User: The target is the molybdopterin synthase sulfur carrier subunit from Sphingobacteriaceae: MITLEFFAGLKDYFPAVMSLEEIPNDIGSLRRYLRGQKPLASALLEQCRFAVDDTFIDEDYRPHHGDIVLVIPPSSGG

The starting binder is a nanobody: QVQLQESGGGLVQAGGSLRLSCAASGSVRVRRRLGWYRQAPGKQREFVAISILGYVDYAGSVKGRFTISRDNAKNTVYLQMNSLEPEDTAVYYCNVIESSVYYWGQGTQVTVSA

Backbone model:
């Protein structure tokens, strides 16, 4: 299980905190899963970055059990 | 080992301002993901503000009125609250993430009278 935190405009589509029981293979798979769940957020999700702890992570990062993954849109002003 | 202590709460009339502080000690560094949350009586804890890696975000209800900031030298994060309204009344908590674990402070009470 991993925990996702969503910010800014993403909260129009997702709860602020969400758990996934199945751990996605990588961040790329996670992004595709989220787009499938909320297609209207697809453009915003394509622009998002992901972070674990104090590090932005890339598409190839493989989440681990217990990870808190932050889903960060491109602008705080947006 | 990780300790967070909020301060700066109190009683203020509507339209007033308060500045909350959250001092971190132990191994925690405030340059990490830092958040402010609040909990009004009988409600679930709700998001207020976050700062992570230069990114900031606010809850819609406080955007434009509240400002998060940090002082890394003092290992302290701040929440400047302006134009306070009675619905801002709550216990305010800061939190950090360290090694995929949430750490919470004990909270500071903010009461906004009409």
């Amino acid at each position: 299980m991993i925990t996702l935190e969503f910010f800014a405009g993403l909260k129009d589509y997702f709860p602020a905190v969400m758990s996934l029981e199945e751990i996605p293979n990588d961040i790329g798979s996670l992004r595709r899963y989220l787009r499938g769940q909320k297609p209207l957020a697809s453009a915003l999700l394509e622009q998002c970055r992901f972070a674990v702890d104090d590090t932005f992570i890339d598409e190839d990062y493989r989440p681990h059990h217990g990870d808190i993954v932050l889903v960060i849109p491109p602008s705080s002003g947006g | 080992q990780v300790q967070l202590q909020e301060s700066g709460g109190g009683l203020v009339q509507a339209g007033g301002s308060l500045r909350l502080s959250c001092a971190a000690s132990g191994s925690v560094r405030v340059r990490r993901r830092l958040g402010w949350y609040r909990q009004a009586p009988g409600k679930q804890r709700e998001f207020v503000a976050i700062s992570i890696l230069g990114y900031v975000d606010y809850a819609g209800s406080v955007k434009g009125r509240f400002t998060i900031s940090r002082d890394n030298a003092k290992n302290t994060v701040y929440l400047q609250m302006n134009s306070l309204e009675p619905e801002d009344t709550a216990v305010y908590y800061c939190n950090v993430i360290e090694s995929s674990v949430y750490y919470w402070g004990q909270g500071t009470q903010v009461t906004v009278s009409a």

Which part of the target are we looking at?

Advisor: The site includes strand residues Glu5, Phe7, Ala51, Ile68, Leu70 and Ile72, Lys11 in a helix, and loop residues Ala8, Asp53 to Phe56, Gly66, Asp67 and Pro73 to Ser75. Numbering is sequential along each chain, including the nanobody, which carries all the edits. Every structure and binding outcome here is computed, not measured.

User: What does Y58F/Y102S do to the starting design?

Advisor: These CDR2 and CDR3 tyrosines have no assignable contacts, since the start has no reliable pose. The pair is predicted to impair binding. The pose stays uncertain, so contacts cannot say why.

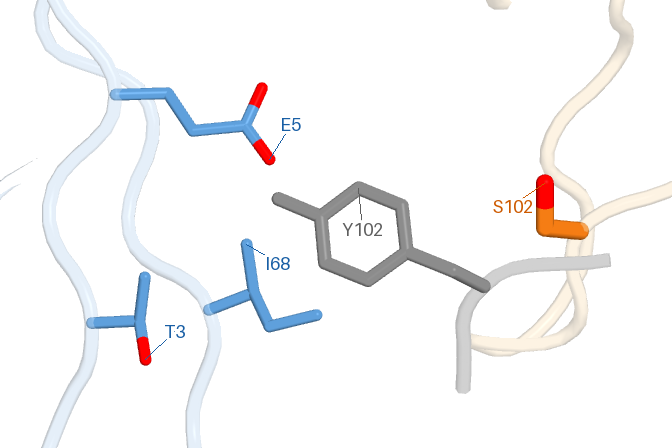
Y102S near target Thr3, Glu5 and Ile68, with the old side chain gray, the new one orange and target residues blue. Only one of the repeated predictions is pictured each time, with dashes for its possible hydrogen bonds; the discussion ignores those that don't recur across predictions.

User: And Y55W/Y58S, both in CDR2?

Advisor: Neither tyrosine has a known partner. The modelled interaction is about as strong as before and still unplaced, so the start remains the current lead.

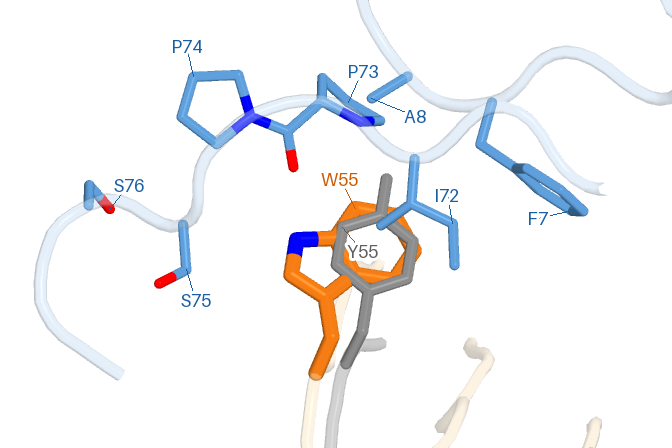
Y55W with target Phe7, Ile72 and Pro73.

User: What about D57P/S100V?

Advisor: Asp57 in CDR2 and Ser100 in CDR3 likewise lack defined contacts. The modelled interaction gets weaker, with no dependable pose to explain it.

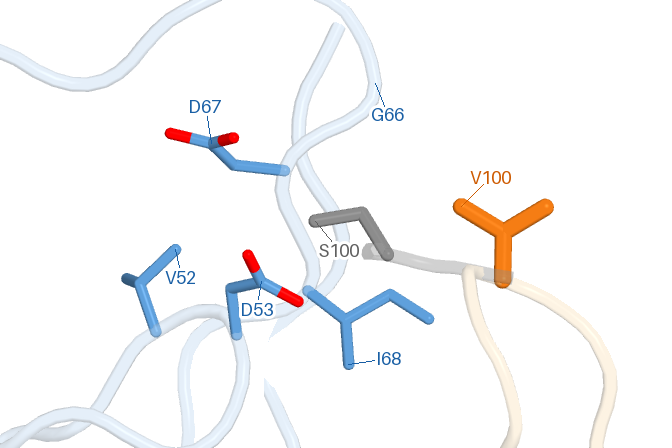
S100V with target Asp53, Asp67 and Ile68.

User: How does R32G/Y55F fare?

Advisor: Arg32 in CDR1 and Tyr55 have no established partners. The pair is predicted to improve binding greatly and becomes the current lead. A credible pose emerges: Phe55 rests against target Phe7, Ile72 and Pro73, while Gly32 grazes target Asp53 and Asp54. Plausibly, a ring without a hydroxyl suits that nonpolar patch and glycine relieves crowding, but their contributions cannot be separated.

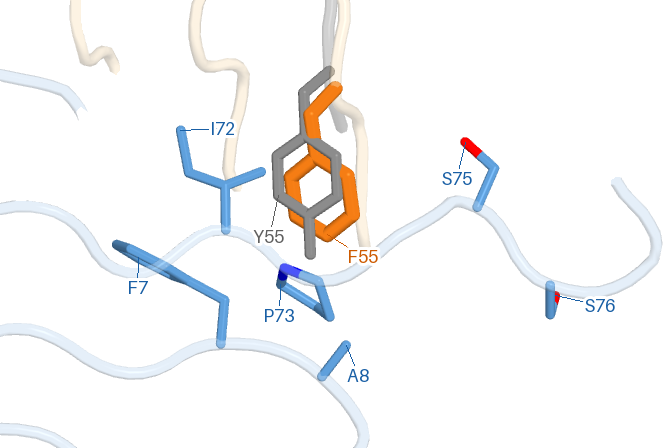
Y55F with target Phe7, Ile72 and Pro73.

User: What happens with V56L/I97L?

Advisor: Val56 in CDR2 makes no lasting contact, and Ile97 in CDR3 lies against target Ile68. The modelled interaction gets stronger, making this the current lead. Leu97 reaches both Ile68 and Leu70, the binder's Arg33 gains packing against target Glu5, and Leu56 remains uninvolved. Leucine's branching may fit the hydrophobic strands better.

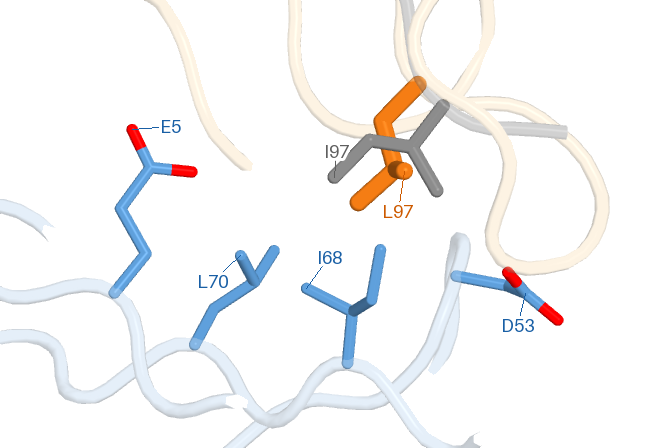
I97L with target Ile68 and Leu70.

User: And R33H/L53F?

Advisor: Arg33 in CDR1 lies along target Glu5 and Leu70, forming a salt bridge with Glu5. Leu53 in CDR2 covers target Asp54, Thr55 and Phe56. Predicted binding is much weaker. His33 keeps Leu70 but only hydrogen-bonds to Glu5, Phe53 loses Thr55, and the binder's Tyr102 stops packing on Glu5. The binder's Asp57 gains bonds to target Ala8 and Lys11, which apparently cannot offset the lost charge pair or altered packing.

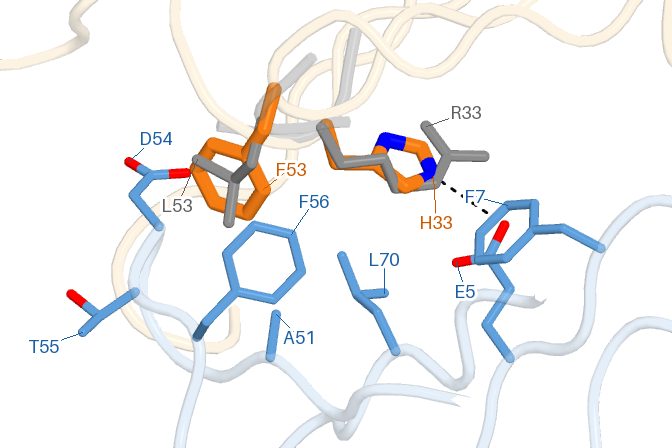
R33H/L53F with target Glu5, Asp54, Phe56 and Leu70.

User: What does L34V/E98Y do?

Advisor: Leu34 in CDR1 has no persistent contact, and Glu98 in CDR3 only brushes target Asp53. The edits are predicted to improve binding and join the current lead. Val34 and Tyr98 add no contacts, leaving the gain unexplained, though removing a negative charge near Asp53 could help.

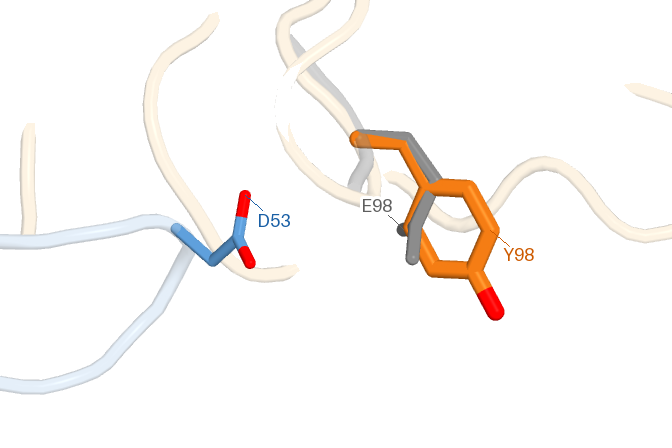
E98Y with target Asp53.

User: How about L97F/S99E?

Advisor: Leu97 sits on target Ile68 and Leu70, and the backbone of Ser99 in CDR3 hydrogen-bonds to target Asp53. The modelled interaction gets far weaker. No reliable pose survives: phenylalanine may be too bulky, or glutamate may repel Asp53.

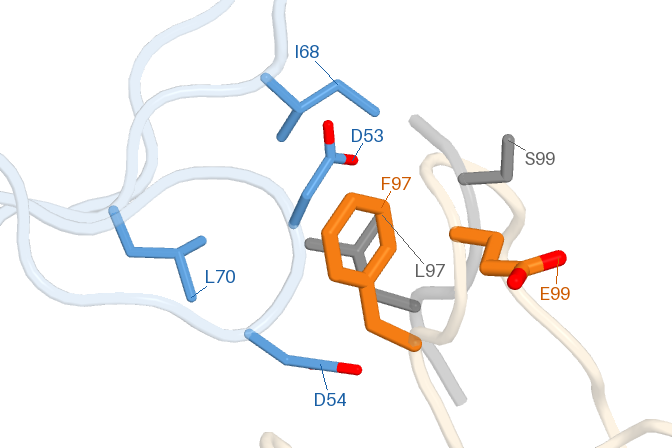
L97F/S99E with target Asp53, Ile68 and Leu70.

User: And D57S/Y102W?

Advisor: Asp57 touches target Ala8, while Tyr102 lies against target Glu5 and Ile68 and hydrogen-bonds to Glu5. This design is predicted to impair binding. Trp102 adds contact with target Thr3 but loses the hydrogen bond, and Ser57 hardly reaches Ala8. Either loss could matter.

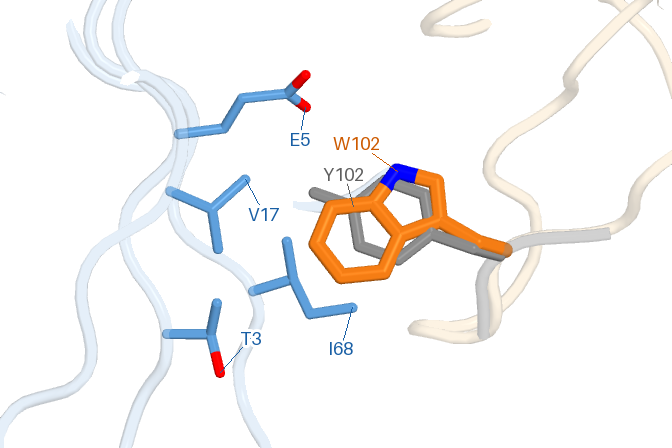
Y102W with target Thr3, Glu5 and Ile68.

User: What comes of F55V/L97F?

Advisor: Phe55 covers target Phe7, Ile72 and Pro73, and Leu97 covers target Ile68 and Leu70. Predicted binding drops sharply, and the pose becomes uncertain. Valine may underfill its patch, while Phe97, shared with the other design that loses the pose, may crowd its own.

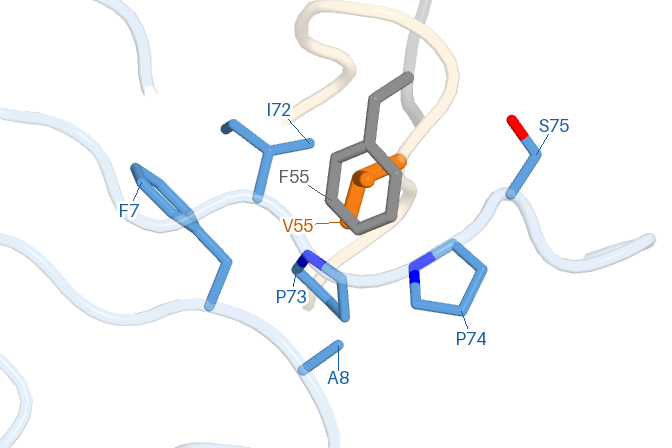
F55V with target Phe7, Ile72 and Pro73.

User: What about R31K/S99G?

Advisor: Arg31 in CDR1 leans on target Asp54, and Ser99 has its backbone bond to target Asp53. Predicted binding is essentially unchanged, so the current lead stays. Both contacts persist, probably because lysine is also long and positive, and a backbone bond needs no side chain.

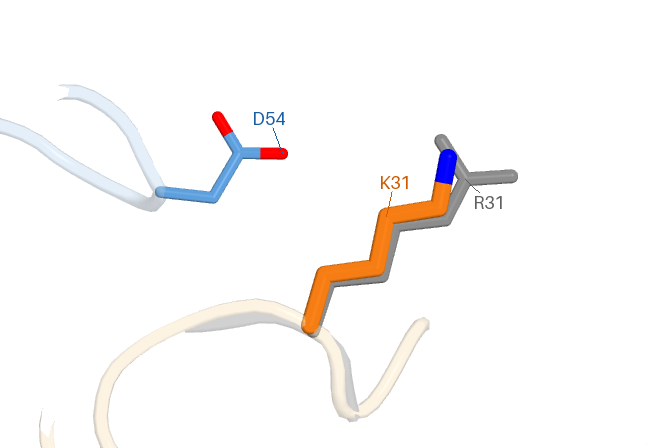
R31K with target Asp54.

User: And D57E/Y98S?

Advisor: Asp57 contacts target Ala8, and Tyr98 skims target Asp53. The modelled interaction holds level. Glu57 adds a hydrogen bond to Ala8's backbone and a salt bridge with target Lys11, for no net benefit. Ser98 still skims Asp53, suggesting the ring is dispensable.

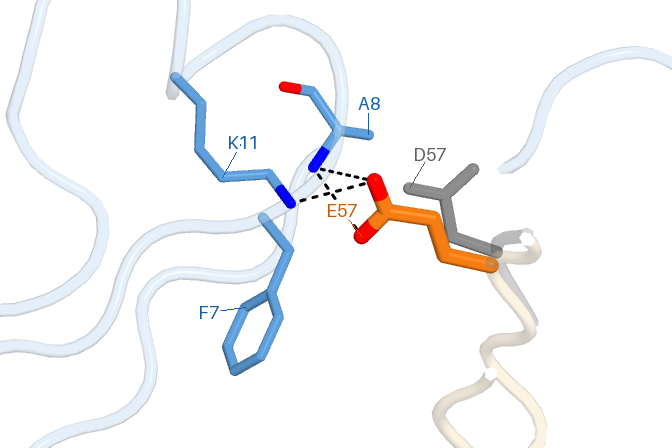
D57E with target Ala8 and Lys11.

User: How does G32L/L97A turn out?

Advisor: Gly32 lightly touches target Asp53 and Asp54, and Leu97 rests on target Ile68 and Leu70. The pair is predicted to impair binding severely. Leu32 presses against both aspartates and Leu70, while Ala97 loses steady contact. The binder's Arg33 stops packing on target Glu5, though Asp57 gains a bond to target Ala8. Crowding at 32 and a gap at 97 are both plausible causes.

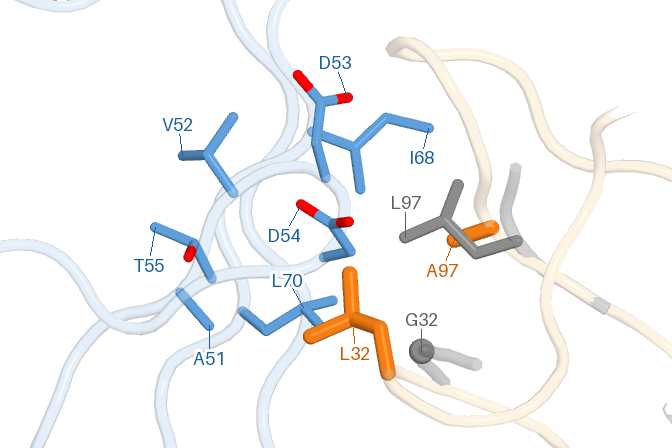
G32L/L97A with target Asp53, Asp54, Ile68 and Leu70.

User: What about S100N/V101R in CDR3?

Advisor: Ser100's backbone hydrogen-bonds to target Asp53, and Val101 grazes target Ile68. Predicted binding hardly moves. Asn100 keeps that bond and adds others to target Asp67 and Ile68's backbone, while Arg101 stays peripheral. The new bonds may merely replace bonds to water.

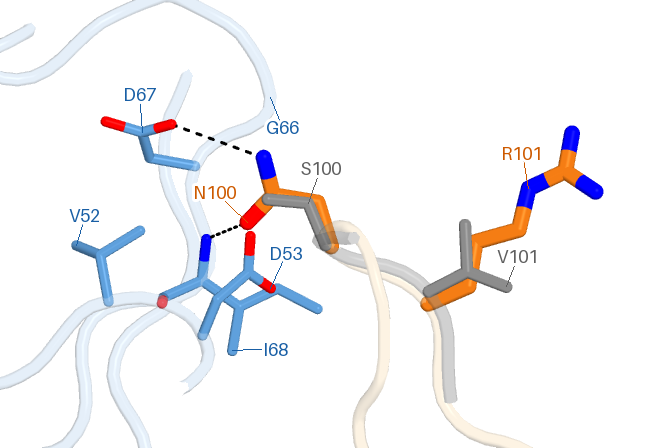
S100N/V101R with target Asp53, Asp67 and Ile68.

User: And D57E/S99R?

Advisor: Asp57 meets target Ala8, and Ser99 bonds to target Asp53 through its backbone. The modelled interaction stays about the same. Glu57 again bonds to Ala8 and Lys11, and Arg99 keeps the backbone bond without forming a salt bridge, so its charge seems to add little.

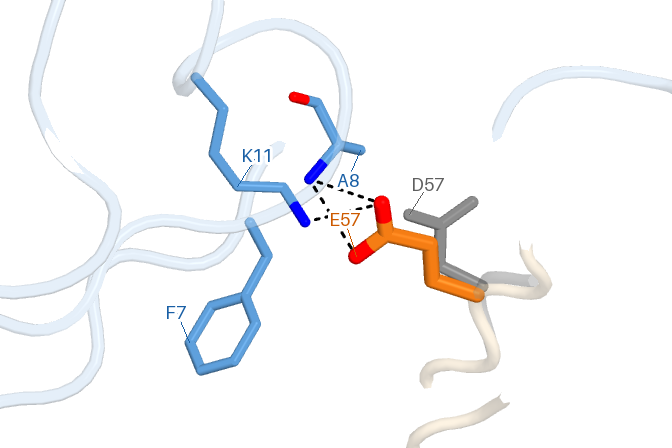
D57E with target Ala8 and Lys11.

User: What does S99G/S100N do?

Advisor: Both serines make backbone hydrogen bonds to target Asp53. There is no clear change in predicted binding. Gly99 keeps its bond, while Asn100 trades its own for bonds to target Asp67 and Ile68, perhaps an even exchange.

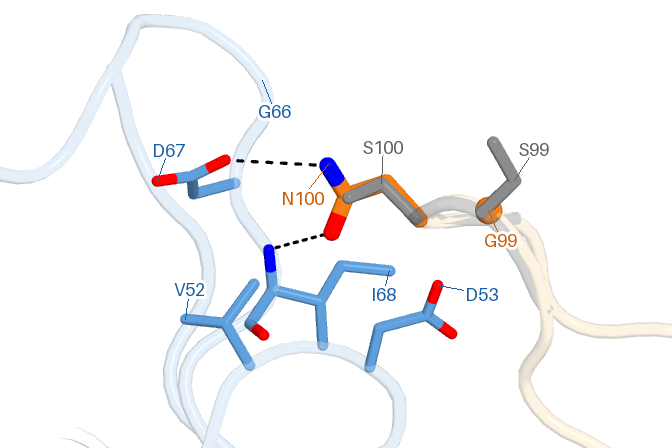
S99G/S100N with target Asp53, Asp67 and Ile68.

User: How about R33Q/V101L?

Advisor: Arg33 pairs with target Glu5 and lies on Leu70, while Val101 just reaches target Ile68. The modelled interaction gets much weaker. Gln33 hydrogen-bonds to Glu5 and touches target Phe7 and Leu70, and Leu101 loses contact. As with histidine, the salt bridge is gone, suggesting that a neutral hydrogen bond is a poor substitute.

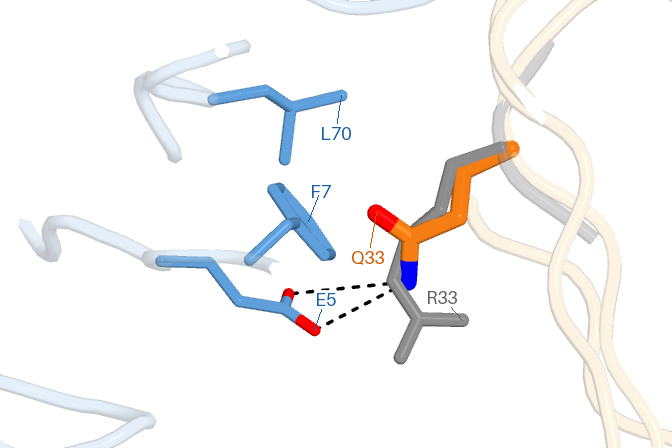
R33Q with target Glu5, Phe7 and Leu70.

User: And I50S/L53Y?

Advisor: Ile50 in CDR2 rests on target Phe7, and Leu53 on target Asp54, Thr55 and Phe56. These edits are predicted to impair binding greatly. Ser50 almost loses Phe7. Tyr53 reaches target Ala51 and Ile72 and bonds to the backbones of Asp53 and Thr55, while the binder's Asp57 engages target Ala8 and Lys11. Lost hydrophobic cover or an ill-fitting ring may outweigh these additions.

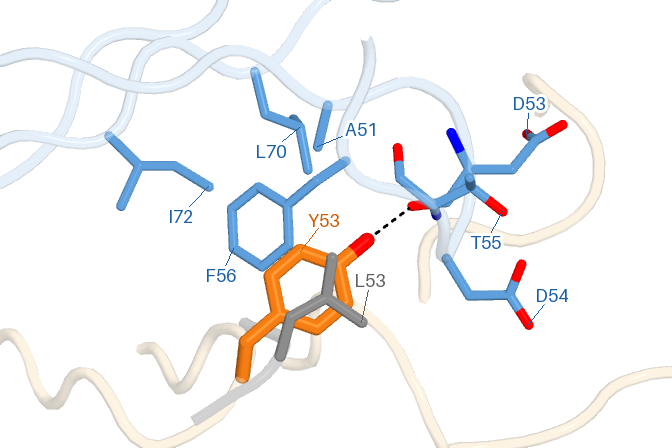
L53Y with target Ala51, Asp54, Thr55 and Phe56.

User: What happens with R31S/G32L?

Advisor: Arg31 lies against target Asp54, and Gly32 brushes it and Asp53. Predicted binding falls steeply. Ser31 and Leu32's backbone hydrogen-bond to Asp54, and Leu32 packs against it and target Leu70, but the binder's Ser99 and Ser100 both lose their bonds to Asp53. Leucine may be displacing CDR3, though the lost positive charge could also contribute.

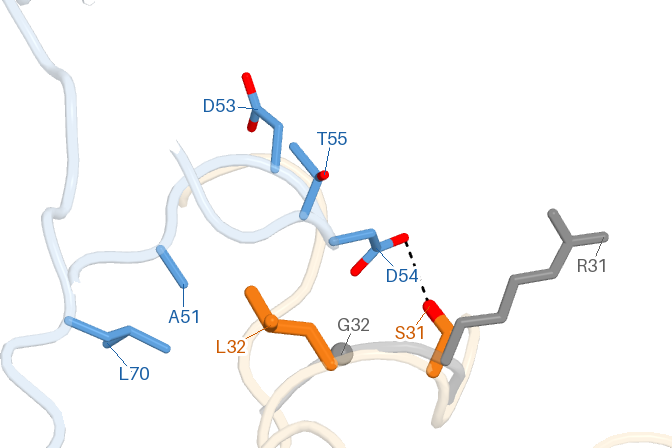
R31S/G32L with target Asp53, Asp54 and Leu70.

User: Which design is best overall, and what does this target want?

Advisor: The best carries R32G/L34V/Y55F/V56L/I97L/E98Y, with a confidently modelled interface and far stronger predicted binding than the start: QVQLQESGGGLVQAGGSLRLSCAASGSVRVRGRVGWYRQAPGKQREFVAISILGFLDYAGSVKGRFTISRDNAKNTVYLQMNSLEPEDTAVYYCNVLYSSVYYWGQGTQVTVSA

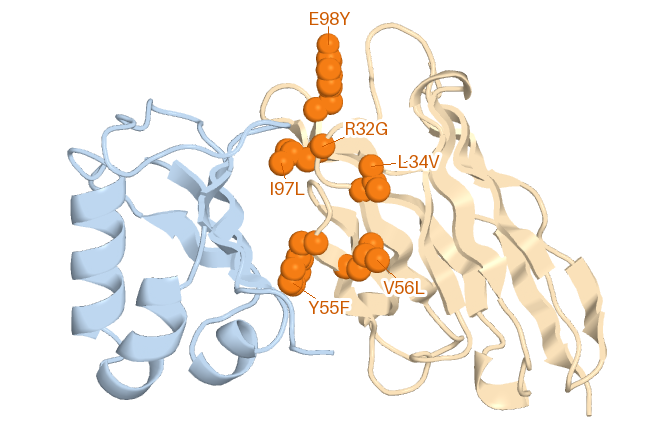
The final complex, with the target pale blue, the binder pale orange and side chains that differ from the start as orange spheres.

The predictions favor well-fitted hydrophobic side chains on the binder: Phe55, Ile50 and Ile52 around target Phe7 and Ile72, Leu53 against target Asp54 to Phe56, and Leu97 on target Ile68 and Leu70. They also favor Arg33 and Tyr102 engaging target Glu5, a long positive residue at 31 beside target Asp54, glycine at 32, and a CDR3 backbone that reaches target Asp53.

Binder positions 98 to 101 accept several side chains, and extra polar bonds from 57 or 100 bring no clear predicted gain. Since every edit comes paired, the cautions are inferences: avoid bulk at 32, losing the charge at 33, rings at 53 or 97, shrinking 50, 55 or 97, and possibly a negative charge near target Asp53.